# An antibody Fv against the RNA polymerase omega subunit

The target is omega, a small subunit of DNA-directed RNA polymerase, here from Planctomycetota. The site is mostly helical, with a largely hydrophobic surface flanked by basic residues on one side and acidic residues on the other.

Target sequence: MNYKSLDTLINQVGGPLRLTTLIISRARQLTKKAEPYIETEIDDPVEIAFAELMQNKIMLNDEEKK

Starting Fv: VH: QVQLVQSGAEVKKPGASVKVSCKASGYNISRSFLSWVRQAPGQGLEWMGWIYSRFGLLSYNQKLQGRVTMTTDTSTSTAYMELRSLRSDDTAVYYCARHGDGDLDSLAYWGQGTLVTVSS VL: DIVMTQSPDSLAVSLGERATINCKSSQSLHDDDNDDDDLTWYQQKPGQPPKLLIYWADDRASGVPDRFSGSGSGTDFTLTISSLQAEDVAVYYCQSFHDLSLTFGQGTKLEIK

Computed backbone of the complex, before any changes:
Amino acid sequence: MNYKSLDTLINQVGGPLRLTTLIISRARQLTKKAEPYIETEIDDPVEIAFAELMQNKIMLNDEEKK
Amino acid sequence: QVQLVQSGAEVKKPGASVKVSCKASGYNISRSFLSWVRQAPGQGLEWMGWIYSRFGLLSYNQKLQGRVTMTTDTSTSTAYMELRSLRSDDTAVYYCARHGDGDLDSLAYWGQGTLVTVSS
Amino acid sequence: DIVMTQSPDSLAVSLGERATINCKSSQSLHDDDNDDDDLTWYQQKPGQPPKLLIYWADDRASGVPDRFSGSGSGTDFTLTISSLQAEDVAVYYCQSFHDLSLTFGQGTKLEIK
């Protein structure tokens, strides 16, 4: 497994709050039996979400903040 | 089976800090969300924050004004909550609680609680 | 900030009768992505930590008796105990998940009438 640094992922998504929101939202979908966007042996929903982000399979909805 | 065993009761003076420990067994502490929740005597529950330490994910209750720090030590399977600049209204039972698998909505497993008394 | 308000603050119900506890959030708890509501119910008996009863508004946790049920959506939620048992005397809390934060209601004390 190829780890990007946490700082790299934070910059990619546009901030630590945005990263946390994205990962948590996706992990919840996976817990509710959504199919992973990647082929994986990983069973931890949060780890799957990070792997999906590292492979550019997920992104935040870019609606403006209030 | 999941168990959370907390450190013993503490008595502190205003202005001091307290660090409560929560030893986890029956699961990998770094691969689950863990919250800290407190309850003042005769009062309701107040969420303090959660941590998912494997990936450095955190959320704190902003009403605690940055006085709370949560950490884990994976080698001892122990989580810690430190509350600084204690006031008398910080007197409470402090709980650690593990979230359900992949679920941030609910607190499925609770420690026995740690009474922290802040008195002058 | 989200505010969680329970009603009533306390109630007394006869054994075998139905108890109803309401919870209202100041903002919708509906999660469009998962088509669920981020509302949880807990039971707390004196001297004990809280115990998880209901998650996602209407899903019973493992080991929770059938007489406990949750309902509602959006901002208005209900915990129902269909036939009150003596061991159900407790304080009940609702709890929201919103903006990565958890917020508890003030609690409802349930007693035997």

Binder residues are labelled heavy or light and numbered sequentially along each chain, not by an antibody scheme; residues without a chain label belong to the target. All structures and binding effects here are computed, not measured, and may be mistaken. Each variant is built on and compared with the template, the best design so far.

## The hydrophobic surface and its rim

Q: What does heavy L57E, in CDR-H2, do to the starting design?

A: Predicted binding is weaker. Heavy L57 rests against F50, whereas the glutamate variant yields no reliable model of the complex. A plausible reason is the cost of stripping water from a charge beside a hydrophobic surface. The template keeps leucine.

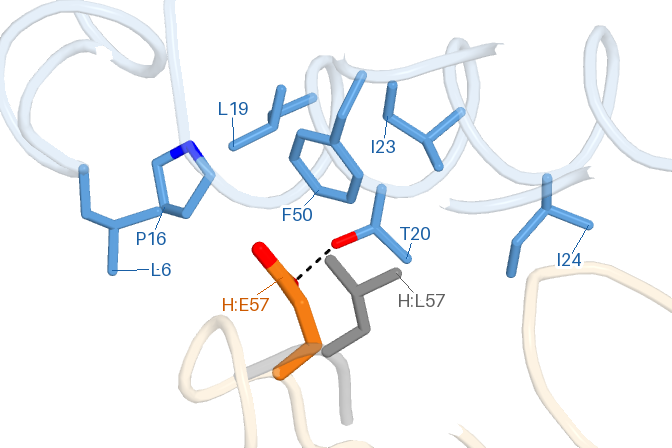
Heavy L57E near target T20, I23, I24 and F50, with the old side chain gray, the new one orange and target residues blue. Each close-up shows one of several predicted models, with close polar atoms joined by dashes; the description keeps to bonds found in a majority of the models.

Q: How does heavy F33D, in CDR-H1, fare?

A: It is computed to be unfavorable and is dropped. The phenylalanine ring covers I24 and V46, and with aspartate the binder cannot be placed with confidence. Neither aliphatic side chain offers a carboxylate a partner, which probably explains the loss.

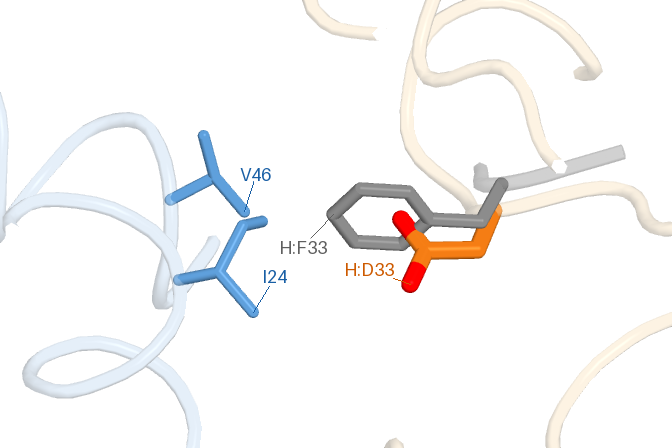
Heavy F33D with target I24 and V46.

Q: What follows from combining heavy F33Y with heavy L104N in CDR-H3?

A: Predicted affinity is about the same, so the template stays. Heavy Y33 keeps the ring's contact with I24 but gives up V46. Heavy L104 also lies against I24, while the polar asparagine only grazes T31. Together these losses are tolerated, though their separate effects are unknown.

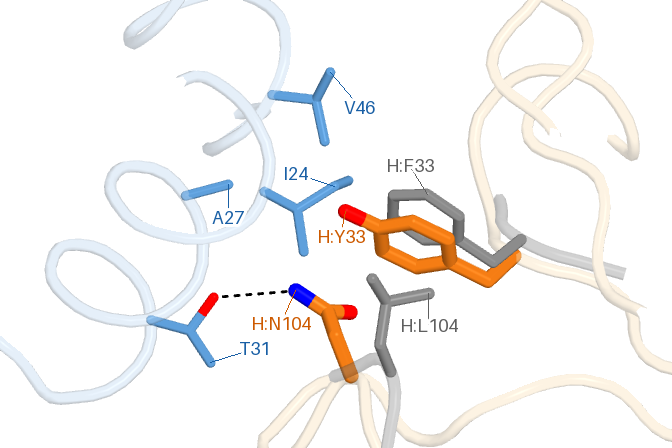
Heavy F33Y and heavy L104N with target I24, A27, T31 and V46.

Q: What is the effect of light D36F, in CDR-L1?

A: The score hardly moves, and the mutation is not kept. The aspartate lies along K32 and forms a salt bridge with it; phenylalanine instead leans on R28 and K32. Heavy L57 also picks up T20, light N34 reaches Q29 and light W56 reaches T31. Lysine and arginine have long hydrocarbon stems, so packing may make up for the lost charge pair.

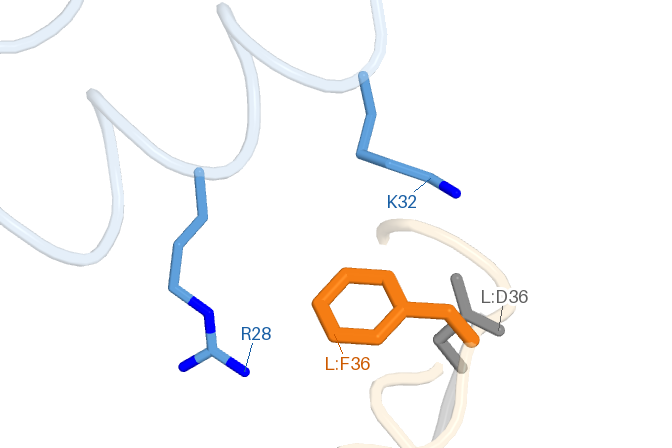
Light D36F with target R28 and K32.

Q: How does heavy L57I compare with the template?

A: It is computed to be neutral, and leucine remains. The branched isoleucine touches T20 where leucine touches F50. Set beside the glutamate result, this suggests that aliphatic character matters more here than the exact partner.

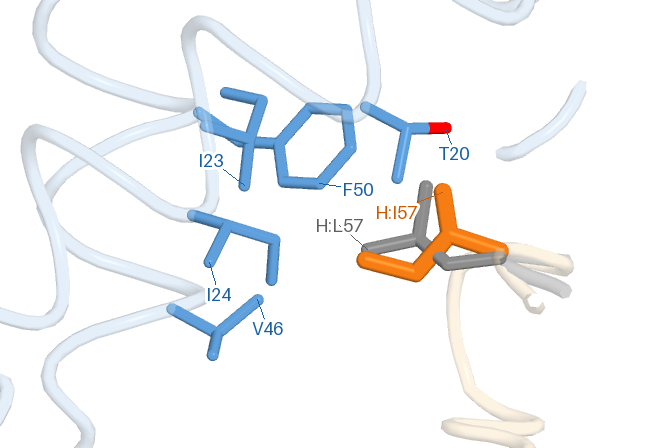
Heavy L57I among target T20, I23, I24, V46 and F50.

## CDR-H2 and the acidic edge

Q: What happens when heavy Y52H, in CDR-H2, is paired with light L100F, in CDR-L3?

A: Predicted affinity is lower, and neither is adopted. In the template, heavy Y52 hydrogen-bonds to D44 and packs against V46, while light L100 sits on T20 and I24. The variant has no dependable pose. Histidine may cover V46 poorly, or phenylalanine may crowd the helix, but the two cannot be told apart.

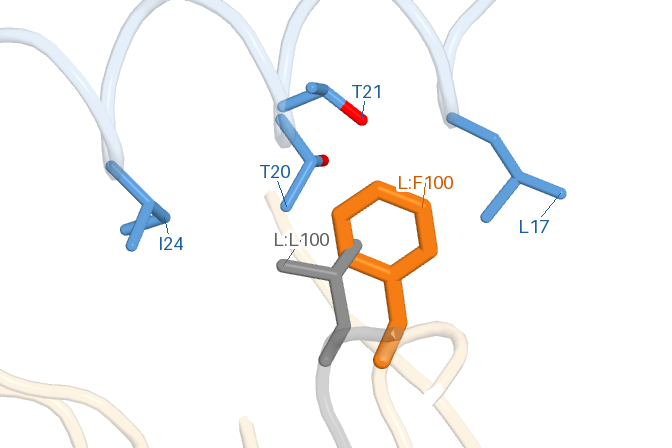
Light L100F with target L17, T20, T21 and I24.

Q: What about heavy Y52M together with light D38I, in CDR-L1?

A: Predicted binding is essentially unchanged, leaving the template in place. Methionine loses the hydrogen bond to D44 and only brushes V46, and light I38 replaces a salt bridge to R28 with packing. Elsewhere, heavy F33 leaves V46 and heavy L57 leaves F50, while heavy R31 pairs with E47 and light F97 meets I24. These gains may offset the losses.

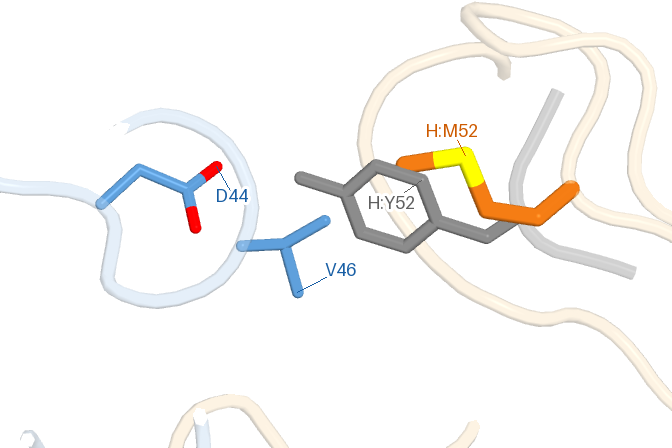
Heavy Y52M with target D44 and V46.

Q: How does heavy Y52L do on its own?

A: It is level with the template by the score and is not carried forward. Leucine preserves the packing on V46 but has no hydroxyl for D44. That hydrogen bond therefore seems dispensable in this setting.

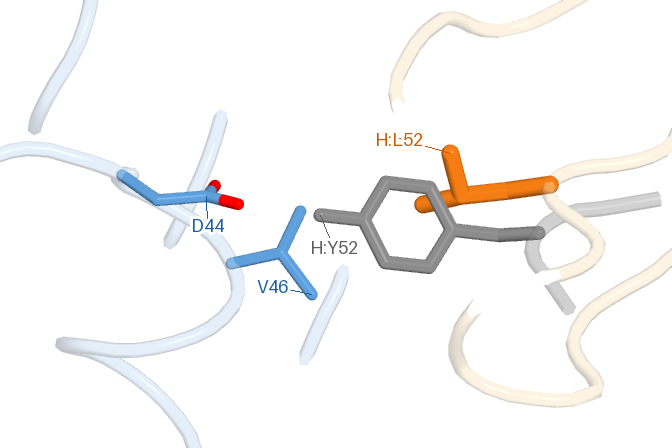
Heavy Y52L with target D44 and V46.

Q: What does heavy R54H, also in CDR-H2, change?

A: Predicted affinity holds steady, and arginine stays. Heavy R54 forms a salt bridge with E47, whereas the shorter, mostly uncharged histidine makes no lasting contact. Heavy R31 now pairs with E47, so one arginine may stand in for the other.

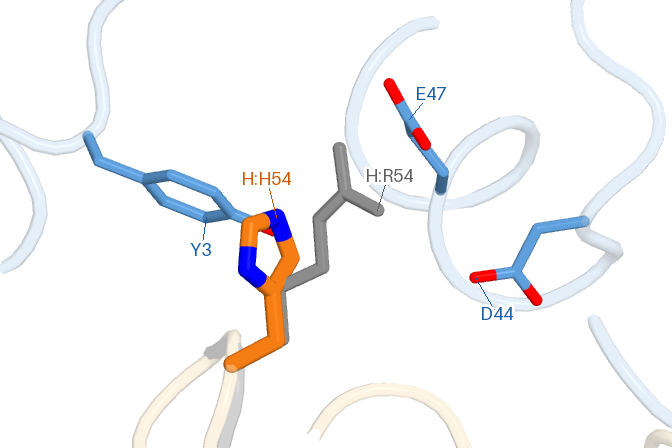
Heavy R54H with target Y3, D44 and E47.

## CDR-L1, CDR-H3 and the basic side

Q: What is the result of light N34F, in CDR-L1?

A: Predicted binding is stronger, and this variant becomes the template. Asparagine contacts R28 and K32; the larger ring spreads over Q29, K32 and A34, where the helix gives way to a loop. Light D31 switches its salt bridge from R28 to K32, and light D38 gains one to K32. The likely benefit is a nonpolar cover for the lysine's stem, with carboxylates gathered at its tip.

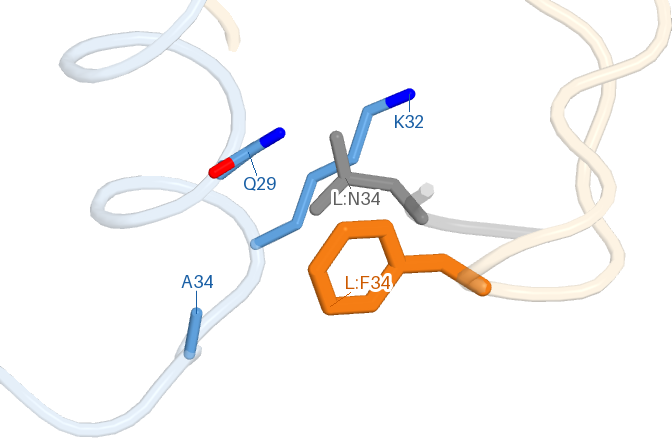
Light N34F with target Q29, K32 and A34, the old binder overlaid on the new pose.

Q: How does heavy L104Y, in CDR-H3, affect this template?

A: The variant is inferior by the score and is set aside. In this template heavy L104 lies against A27, R28 and T31; tyrosine keeps A27 and R28 but trades T31 for V46. Light D31 regains R28, yet heavy Y52 loses its hydrogen bond to D44, light F34 leaves A34 and light D38 parts from K32. The bulky ring may displace the neighboring loops.

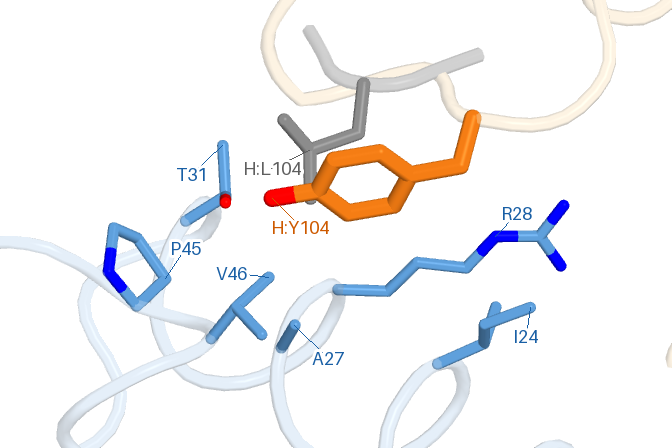
Heavy L104Y with target I24, A27, R28, T31, P45 and V46.

Q: What comes of heavy Y52N with light F34E?

A: The pair is computed to be unfavorable, so the template stands. Asparagine holds neither D44 nor V46. Light E34 still lies against K32 but loses Q29 and A34, and forms no salt bridge despite its charge. Heavy L104 shifts from A27, R28 and T31 to I24, and the backbone of heavy G102 hydrogen-bonds to T31. Both mutations remove an aromatic surface, and either could be responsible.

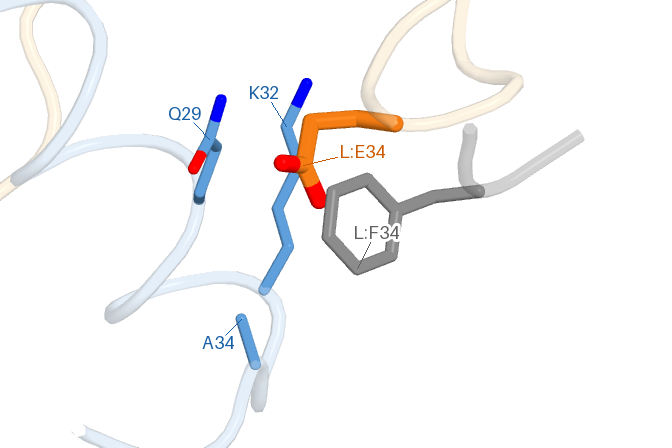
Light F34E with target Q29, K32 and A34.

Q: How does heavy D101L, in CDR-H3, turn out?

A: Predicted affinity is lower, and aspartate is retained. The aspartate only skims T31, while leucine packs against P45. Light D31 regains R28, but heavy L104 abandons A27, R28 and T31 for I24. The new hydrophobic contact may come at the cost of a less suitable loop position.

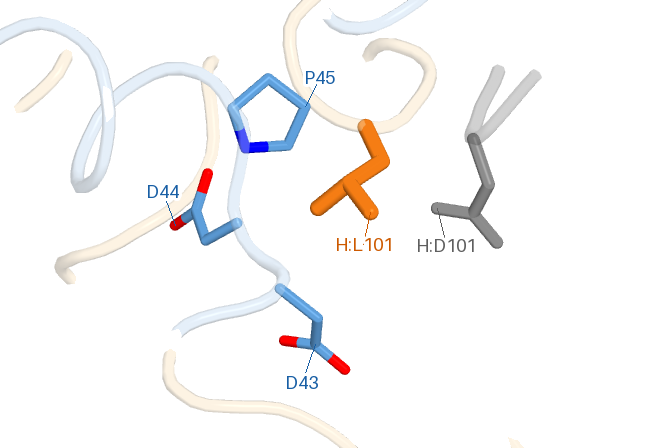
Heavy D101L with target D43, D44 and P45.

Q: What does heavy G102E do in the same loop?

A: It is superior by the score and joins light F34 in the template. Glycine and glutamate alike make only glancing contact with T31, so the contacts do not explain the gain. A less flexible loop or added negative charge toward the target's basic side are possibilities.

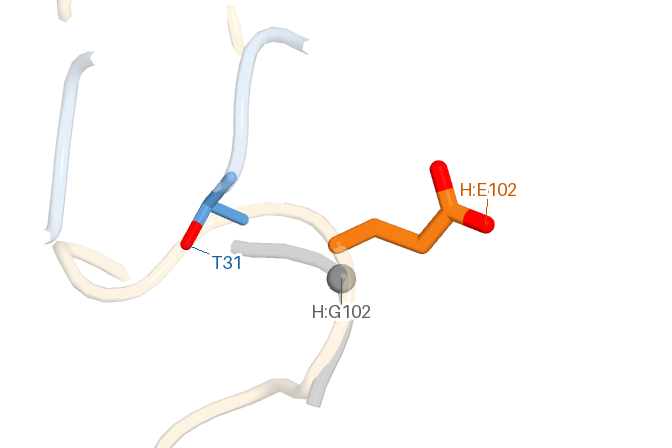
Heavy G102E with target T31.

## The surface around I24 and K32

Q: What is the effect of heavy F33L combined with light D36V?

A: Predicted binding is stronger, and both mutations enter the template. Heavy L33 keeps I24 but releases V46, and light V36 keeps the packing on K32 without the salt bridge. Heavy L57 gains T20 and I23, and light W56 gains T31, while heavy L104 loses T31 and heavy R54 loses a salt bridge it had with D44. Compact aliphatic side chains may let the Fv settle better, but neither mutation can be credited alone.

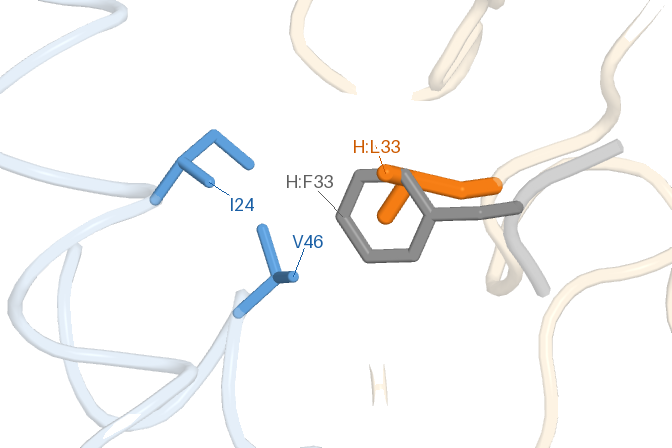
Heavy F33L with target I24 and V46.

Q: How does heavy L33I compare?

A: Predicted affinity is much the same, and leucine is kept. Isoleucine touches I24 and V46 only lightly, in place of leucine's packing on I24, and heavy L104 recovers T31. The position appears to accept several hydrophobic shapes.

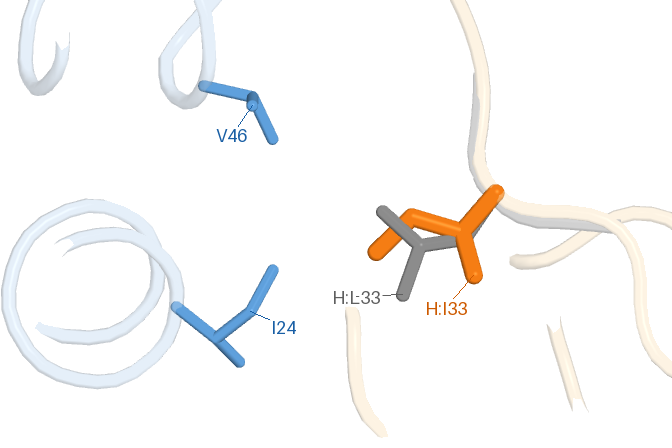
Heavy L33I with target I24 and V46.

Q: What happens with light V36Q and light D38L together?

A: Predicted binding is weaker, and both are discarded. Glutamine scarcely reaches K32, and leucine packs on R28 in place of salt bridges to R28 and K32. Light D31 moves from K32 to R28, heavy D105 and light F34 add packing on R28, light F34 loses A34 and light W56 loses T31. Since light D38I was tolerated in an earlier combination, the cause may be the overall loosening around K32 more than the lost aspartate alone.

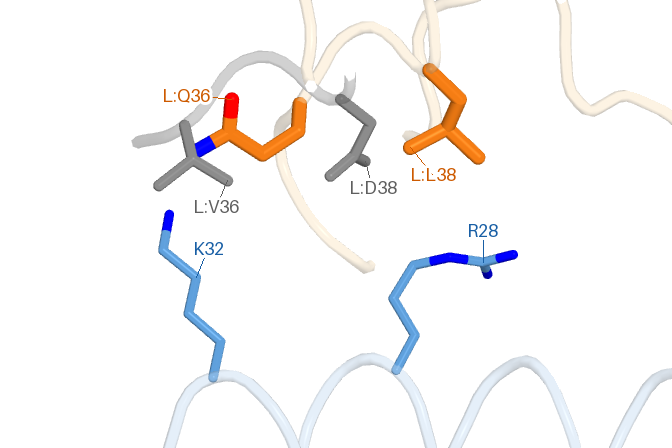
Light D38L and light V36Q with target R28 and K32.

Q: How does heavy L57Y fare alongside light F97V, in CDR-L3?

A: Predicted affinity is far lower, and the template is unchanged. Tyrosine keeps T20 and I23 and adds L19. Light F97 packs on I24, but the smaller valine leaves it and just brushes R28. Light D38 loses its salt bridge to R28, although heavy D105 gains packing there. A gap over I24, crowding by tyrosine, or both could account for the large drop.

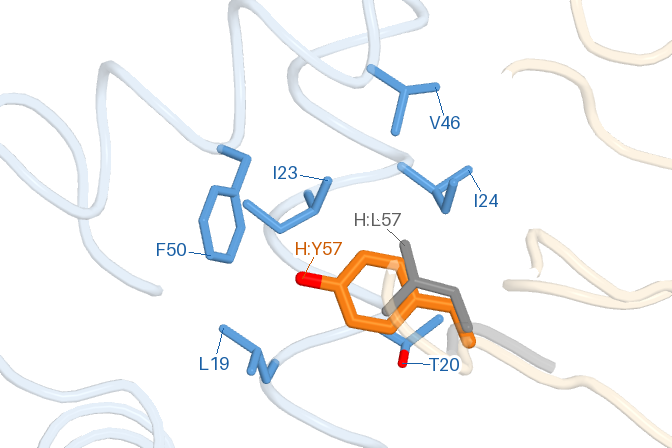
Heavy L57Y with target L19, T20, I23, I24, V46 and F50.

## The resulting interface

The best design carries heavy F33L, heavy G102E, light N34F and light D36V. Its predicted binding is far stronger than that of the starting Fv, and its interface is modelled with confidence.

Final Fv: VH: QVQLVQSGAEVKKPGASVKVSCKASGYNISRSLLSWVRQAPGQGLEWMGWIYSRFGLLSYNQKLQGRVTMTTDTSTSTAYMELRSLRSDDTAVYYCARHGDEDLDSLAYWGQGTLVTVSS VL: DIVMTQSPDSLAVSLGERATINCKSSQSLHDDDFDVDDLTWYQQKPGQPPKLLIYWADDRASGVPDRFSGSGSGTDFTLTISSLQAEDVAVYYCQSFHDLSLTFGQGTKLEIK

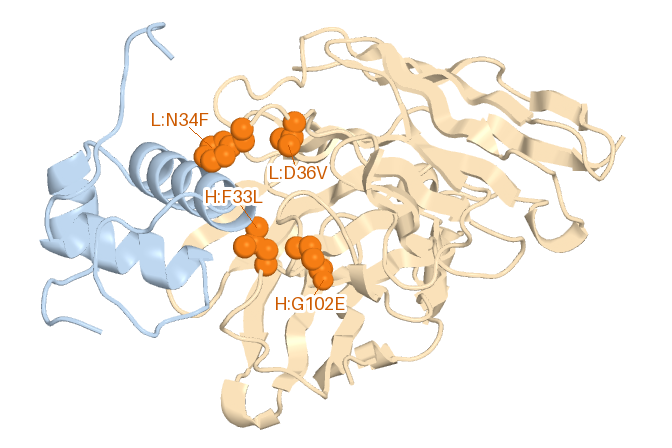
The whole final complex, with the target pale blue, the binder pale orange and side chains that differ from the start as orange spheres.

## What the target wants from a binder

The predictions favor hydrophobic cover over T20, I23, I24, V46 and F50. Heavy L33, heavy W50, light F97 and light L100 surround I24, heavy L57 rests on T20 and I23, and heavy F55 spans V46, E47 and F50. Leucine and isoleucine both suit heavy 33 and heavy 57, and heavy 52 accepts tyrosine or leucine against V46. Heavy W50 and heavy F55 are never varied, so their importance rests on contacts alone.

On the basic side, the predictions favor both packing and charge: an aromatic ring at light 34, with light V36 and light W56 also against K32, and carboxylates at light 31, light 38 and heavy 105 for K32 and R28. Leucine at heavy 104 fits against A27 and R28, and glutamate at heavy 102 helps for reasons that remain unclear. On the acidic edge, heavy R31 and heavy R54 pair with E47, though the latter is replaceable.

The predictions argue against acidic side chains at heavy 33 and heavy 57, tyrosine at heavy 104 and leucine at heavy 101. With less certainty, because the mutations come in pairs, they also discourage small polar residues at heavy 52, stripping partners from K32, and enlarging heavy 57 while shrinking light 97.